Side-chain changes in a minibinder against a bacterial pyrophosphokinase

This site on 2-amino-4-hydroxy-6-hydroxymethyldihydropteridine pyrophosphokinase, from Gammaproteobacteria, poses a mixed chemical problem. Positively charged arginines lie among nonpolar prolines, leucines and tryptophans, while stretches of exposed backbone offer hydrogen bonds. A binder has to accommodate all three kinds of surface with one small fold.

Target sequence: MRTEVYIALGSNLNSPPRQVQRAISSLARLPETKLIHTAPWYRSRAIGPGKQADYINTVVSIATALTPRQLLRELQAIENQQGRKRVVRWGPRSIDLDILLFGKRTIKSKILTIPHPHLTRRNFVIYPLADIAPDLVLPDTTSVQKLLANTCAEGIVRLKAGETLGSTG

Starting binder sequence: MTLEEKVKEIYDEAYYETLRKVLEKHGLPEAGFLPEAAFREYDRLYDEWMDREVGAWLKEQAQ

The two are predicted to dock like this:
Amino acid sequence: MRTEVYIALGSNLNSPPRQVQRAISSLARLPETKLIHTAPWYRSRAIGPGKQADYINTVVSIATALTPRQLLRELQAIENQQGRKRVVRWGPRSIDLDILLFGKRTIKSKILTIPHPHLTRRNFVIYPLADIAPDLVLPDTTSVQKLLANTCAEGIVRLKAGETLGSTG
Amino acid sequence: MTLEEKVKEIYDEAYYETLRKVLEKHGLPEAGFLPEAAFREYDRLYDEWMDREVGAWLKEQAQ
Repeated sequence: MRTEVYIALGSNLNSPPRQVQRAISSLARLPETKLIHTAPWYRSRAIGPGKQADYINTVVSIATALTPRQLLRELQAIENQQGRKRVVRWGPRSIDLDILLFGKRTIKSKILTIPHPHLTRRNFVIYPLADIAPDLVLPDTTSVQKLLANTCAEGIVRLKAGETLGSTG
Repeated sequence: MTLEEKVKEIYDEAYYETLRKVLEKHGLPEAGFLPEAAFREYDRLYDEWMDREVGAWLKEQAQ
């Protein structure tokens, strides 16, 4: 039986749309796995020192018969294939793939924490998660709607045709 | 300025404007997982933009 899993994707390097698109395609081709929902993409401002490009962030859901450890290995393989911070034609490639939720499981191990430890603090995760799973309840009984109500959209925007992309600023 | 720094400087405009053009041309109201034709066009246009802008900068550095 396949388990419903939510995965966050983020990229701010070497054509983030390309990185996100290819990673979603790779997720759809994982063994024993089916891609279920793909959220709209958000532009978010990078946090940290130095000049960094803004991120493209989104969330997808998959149904998978892979174990959490097997899925983690597959995500790491996708990240490595796409590069993490190295120059490839016009700059470093980077894609980050995080397991947010794995069914109703709670996992705390050396290599994996589920629900993802930063899920409830990241508007660029909460907003796209709510887009595809508005009725979802976390293992601790917190609803996604409650998370969304307590989170503001500062520094993120949906990427719409005809919309001014500078409004994240 | 390093190549990496220059790429970062022009980068946001390149990918956002390319994505916006592709969304409009393909009748997509917002960004998400793209149809294959739209993605191929995005990929081509982005690479053309970057080749032009970074290429021009590299020629200037080599004077």

The binder has 63 residues and meets the target with two helices and the loop between them. Every structure and every effect on binding described here is predicted by computation, not measured. Each step alters the template, meaning the best design so far, and is compared with it.

Step 1. M50V, in the binder's second helix, scores far below the template. M50 rests against the indole ring of target W90, whereas the valine variant cannot be placed on the target with confidence. Valine is shorter, branches close to the backbone and is less at home in a helix, so lost reach or a disturbed helix could be responsible. Methionine stays.

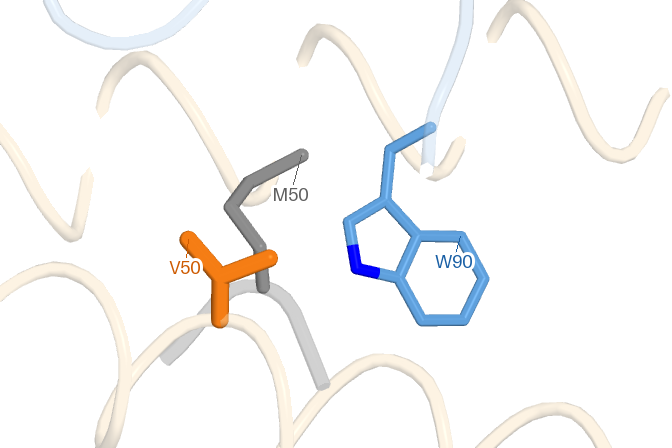
M50V is shown with target W90, with the old side chain in gray, the new one in orange and the target in blue. These views use one predicted model apiece and draw its polar contacts as dashes; a bond that most other predictions lack is treated as absent in the text.

Step 2. With Y16F, in the first helix, the modelled interaction gets stronger. The ring keeps its contacts with target R43, L159 and L165 and adds T164. Removing the hydroxyl plausibly suits these partly nonpolar surroundings. The gain comes even though binder V7 and M50 lose touch with target W90, and binder D51 loses its salt bridge to target R89. Y16F enters the template.

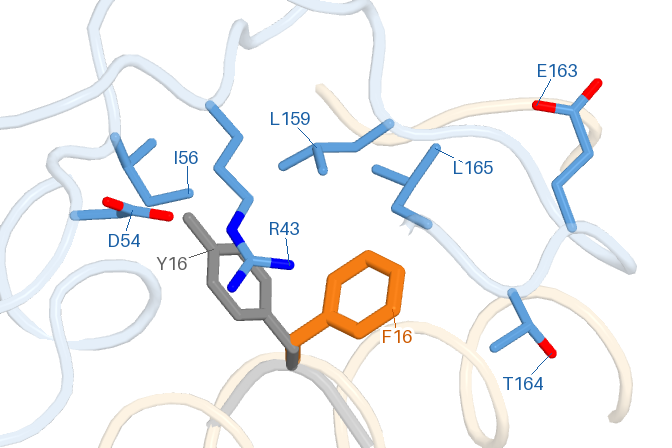
Y16F is shown among target residues including R43, L159, T164 and L165.

Step 3. The loop change A31E makes the modelled interaction much weaker. A31 forms backbone hydrogen bonds with target W41 and L159 and nestles against both residues. No reliable complex emerges for the variant. Such a close approach probably leaves room for a methyl group but not for a long, charged side chain, and alanine is kept.

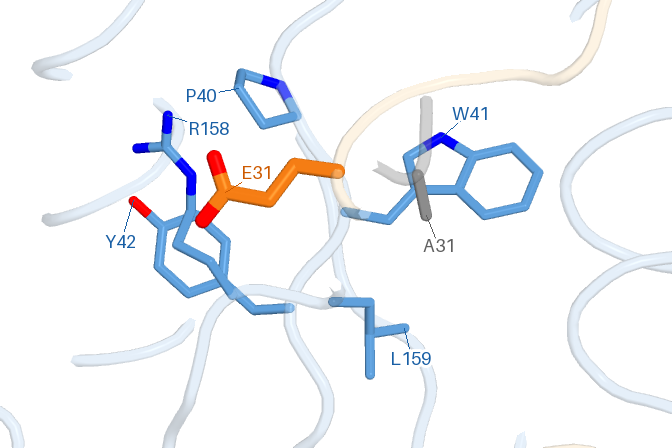
A31E appears with target P40, W41, Y42, R158 and L159.

Step 4. E24Q, in the first helix, scores about level with the template. E24 touches target A161 and G162 and hydrogen-bonds to the backbone of G162. Glutamine touches A161 and bonds to its backbone instead, while binder R20 also comes against A161. The negative charge appears dispensable here, but the change is not carried forward.

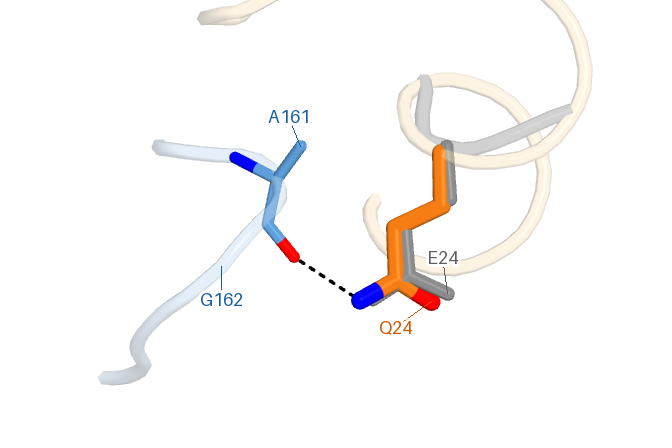
E24Q is drawn beside target A161 and G162.

Step 5. L34T, in the loop, scores far below the template. L34 engages target Q21 through both a backbone hydrogen bond and packing, and with threonine the binder's position becomes uncertain. Threonine has the same backbone groups, so the likelier cause is that its short, polar, branched side chain packs poorly or reshapes the loop. Leucine remains.

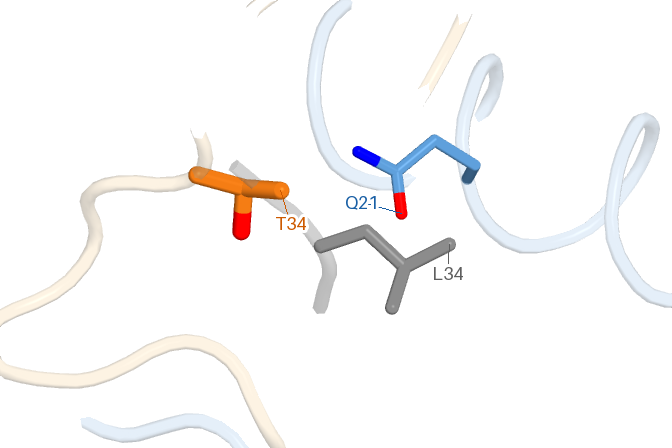
L34T is shown with target Q21.

Step 6. After Y46H, in the second helix, the modelled interaction is essentially unchanged. Histidine lies against target S15 as tyrosine does, suggesting that a smaller ring can serve. Binder Y11 loses its hydrogen bonds to the backbone of target N12 and L13, along with its packing against L13, at no evident net cost. The template keeps Y46.

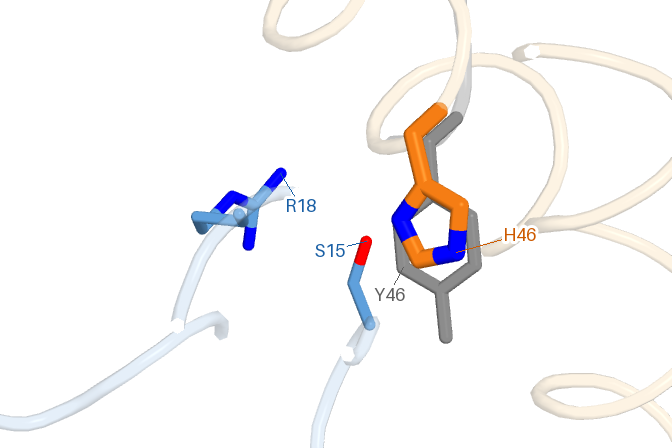
Y46H appears beside target S15 and R18.

Step 7. The modelled interaction gets much weaker with F16Q, in the first helix. Phenylalanine covers target R43, L159, T164 and L165, but the glutamine variant has no dependable placement. Since both tyrosine and phenylalanine support a complex, this patch seems to favor a broad ring over a flexible polar amide. F16 is retained.

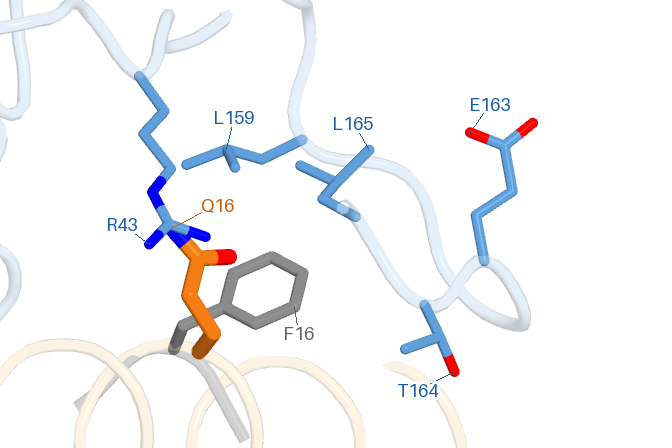
F16Q is drawn with target R43, L159, E163, T164 and L165.

Step 8. Y42R, in the second helix, scores far below the template and is dropped. Y42 hydrogen-bonds to target S15 and lies against P17 and R18. The variant yields no trustworthy arrangement to inspect, but arginine removes the ring and would bring a positive charge close to target R18. Either effect could contribute.

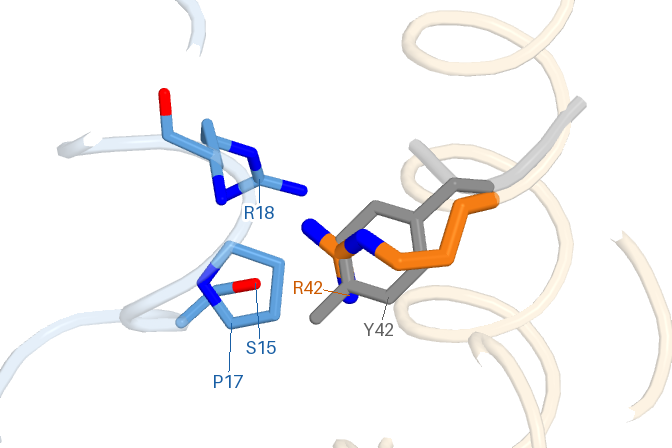
Y42R is shown with target S15, P17 and R18.

Step 9. R20N+E30I, in the first helix and the loop, scores roughly the same as the template. R20 only grazes the target, while asparagine hydrogen-bonds to the backbone of target E163. Isoleucine gives up the salt bridge from E30 to target R158, yet packs against that arginine and still touches P40 and K160. Elsewhere, binder V7 and M50 regain target W90. Gains and losses may cancel, and neither change is kept.

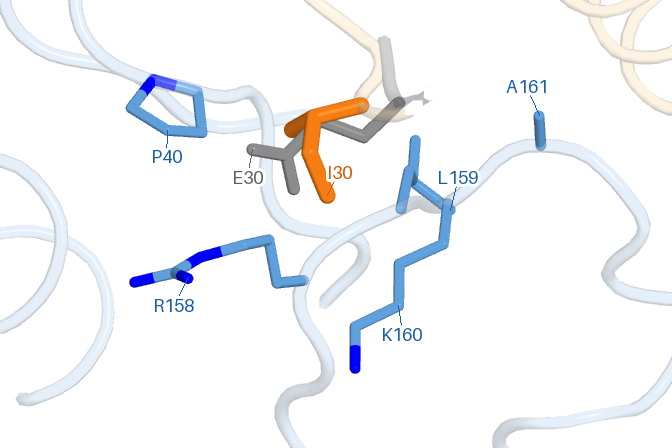
E30I appears with target P40, R158, L159, K160 and A161.

Step 10. With E30R, in the loop, the modelled interaction becomes far weaker. The glutamate that pairs with target R158 gives way to a positive side chain, and the binder no longer settles convincingly on the site. Isoleucine is tolerated here alongside R20N, so repulsion from target R158 and K160 is a likelier explanation than the missing salt bridge alone. E30 stays.

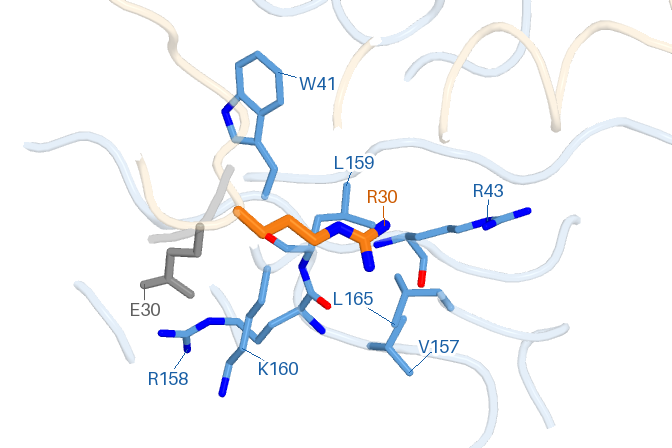
E30R is drawn among target residues including R43, R158 and K160.

Step 11. L34M+F39Y, in the loop and the second helix, scores far below the template. Both original residues touch target Q21, and F39 also lies against R18 and R22. The variant's binding geometry is unresolved. A more flexible chain at 34 or an added hydroxyl at 39 could upset this shared patch, but their effects cannot be separated. Both are discarded.

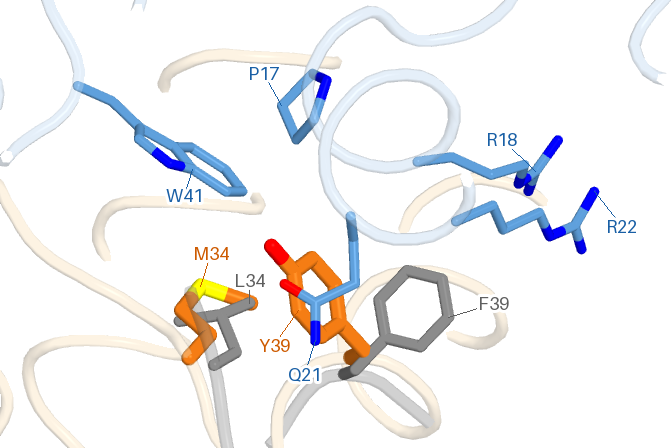
L34M+F39Y is shown with target P17, R18, Q21, R22 and W41.

Step 12. Y15W, in the first helix, scores above the template. Tyrosine contacts target P16, P17 and I56 and hydrogen-bonds to the backbone of D54. Tryptophan forfeits that bond but keeps the packing and extends it to R43 and L159, suggesting that ring area is worth more here than the hydroxyl. Binder V7 and M50 also return to target W90, and binder D43 gains a backbone hydrogen bond with target R18. The template now carries Y15W+Y16F.

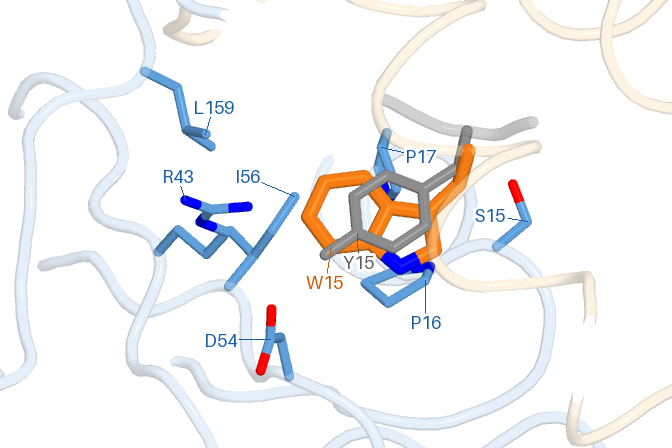
Y15W appears among target residues including P16, P17, R43, I56 and L159.

Step 13. The loop change F33S weakens the modelled interaction. Phenylalanine spans target Q21, I24, S25, L35 and T38, of which serine reaches only T38, and binder L34 stops packing against Q21. New contacts from binder Y11 and L19 to target S15 and P17, respectively, apparently fail to make up for the uncovered surface. F33 is kept.

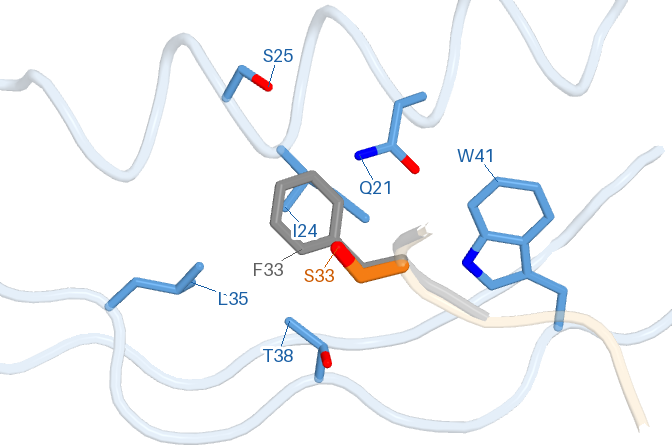
F33S is drawn with target Q21, I24, S25, L35, T38 and W41.

Step 14. D43E, in the second helix, leaves the modelled interaction about where it is. Both acids form salt bridges with target R18 and R22, although the variant lacks the backbone hydrogen bond to R18. Charge seems to matter more than exact length, perhaps because the arginines can adjust. The template retains D43.

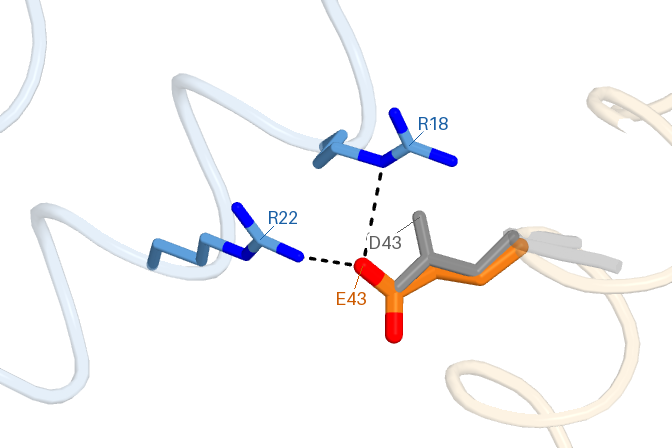
D43E is shown beside target R18 and R22.

Step 15. With Y11S+R20Q, both in the first helix, the modelled interaction gets stronger. Y11 hydrogen-bonds to the backbone of target N12 and touches A53, whereas serine only brushes N14 and S15. At position 20, a scarcely engaged arginine becomes a glutamine that bonds to the backbone of target K160 and G162. A close approach of like charges, binder D12 and target D54, also disappears. The new bonds and reduced repulsion may explain the gain, but neither change is tested alone. Both join the template.

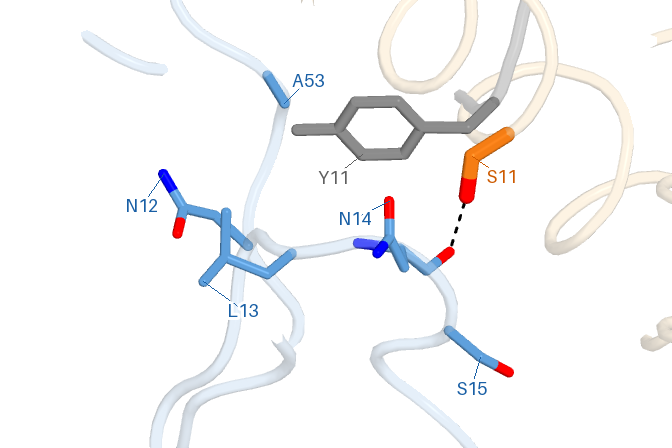
Y11S appears with target N12, L13, N14, S15 and A53.

Step 16. L23Y, in the first helix, scores below the template. Leucine touches target A161, and tyrosine reaches K160 as well. However, binder E30 loses its packing against K160, and binder A31 its packing against target W41. The larger ring may make its extra contact at the expense of the loop's fit, so L23 stays.

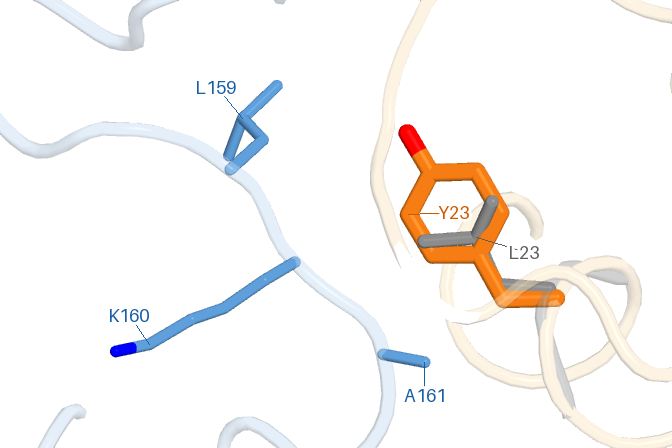
L23Y is drawn beside target L159, K160 and A161.

Step 17. F16I+L19K, in the first helix, makes the modelled interaction much weaker. F16 lies against target R43 and L159, while L19 sits at the fringe of P17 and L159. The variant cannot be positioned reliably. Loss of the ring would agree with the result for F16Q, but a lysine charge near nonpolar residues could also be costly. Neither change is adopted.

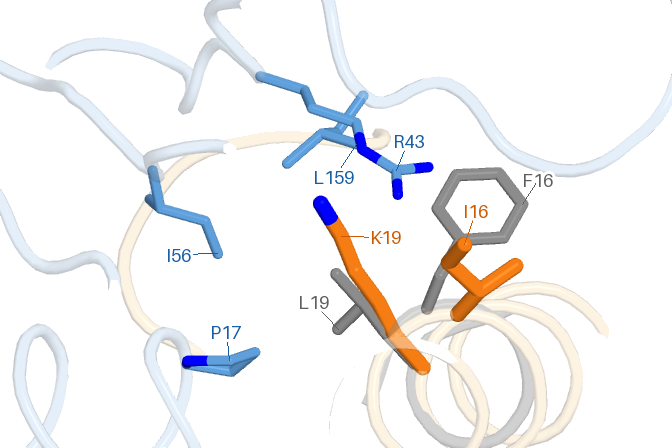
F16I+L19K is shown with target P17, R43, I56 and L159.

Step 18. L58A, in the second helix, scores on a par with the template. Neither leucine nor alanine makes a persistent contact with the target, which is consistent with a position outside the interface. The template keeps L58.

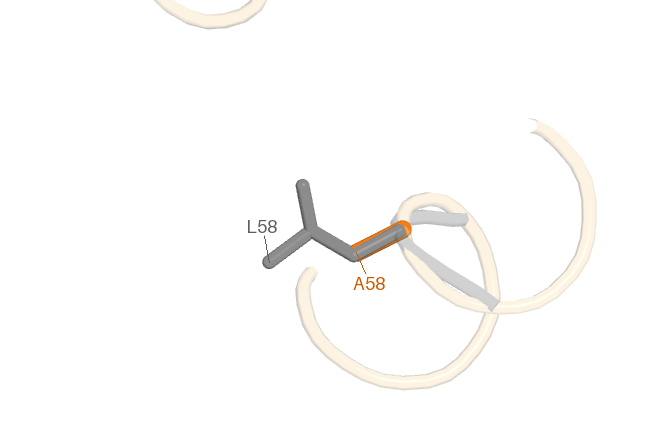
L58A is shown with no target residue near enough to be drawn.

The best design is the template from step 15, which carries Y11S+Y15W+Y16F+R20Q. It scores far above the starting binder, and its interface is predicted with confidence.

Final binder sequence: MTLEEKVKEISDEAWFETLQKVLEKHGLPEAGFLPEAAFREYDRLYDEWMDREVGAWLKEQAQ

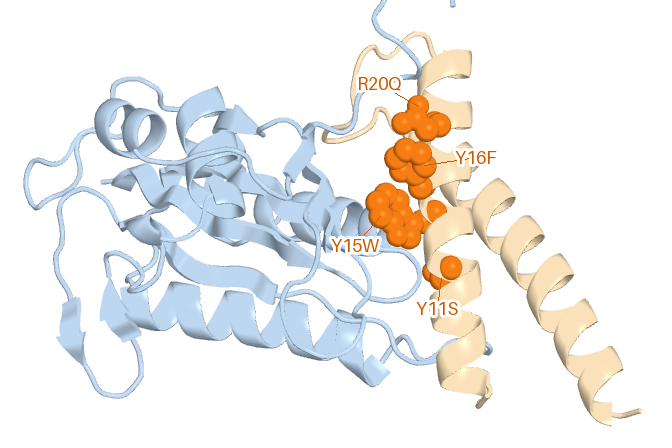
The final complex is shown with the target in pale blue, the binder in pale orange and the side chains that differ from the start as orange spheres.

On the binder's first helix, the predictions favor a pair of aromatic rings: tryptophan at 15 against target P16, P17, R43 and I56, and phenylalanine at 16 against R43 and L159. They also favor glutamine at 20, which reaches the target backbone, in combination with serine at 11. In the loop, they favor a small alanine at 31, where the backbone pairs with target W41 and L159, a phenylalanine at 33 over Q21, I24 and T38, and leucine at 34.

On the second helix, the favored design sets binder F39 and Y42 against the target helix running from P17 to R22. Its acids at 43, 47 and 51 meet target R18, R22 and R89, and binder M50 and V54 join V7 around target W90. Positions 24, 43, 46 and 58 tolerate the single replacements tried there.

The predictions disfavor arginine at binder positions 30 and 42, next to the target's own arginines, as well as loss of the ring at 16 or 33. They also argue against glutamate at 31, tyrosine at 23, and short side chains that branch near the backbone at 34 or 50.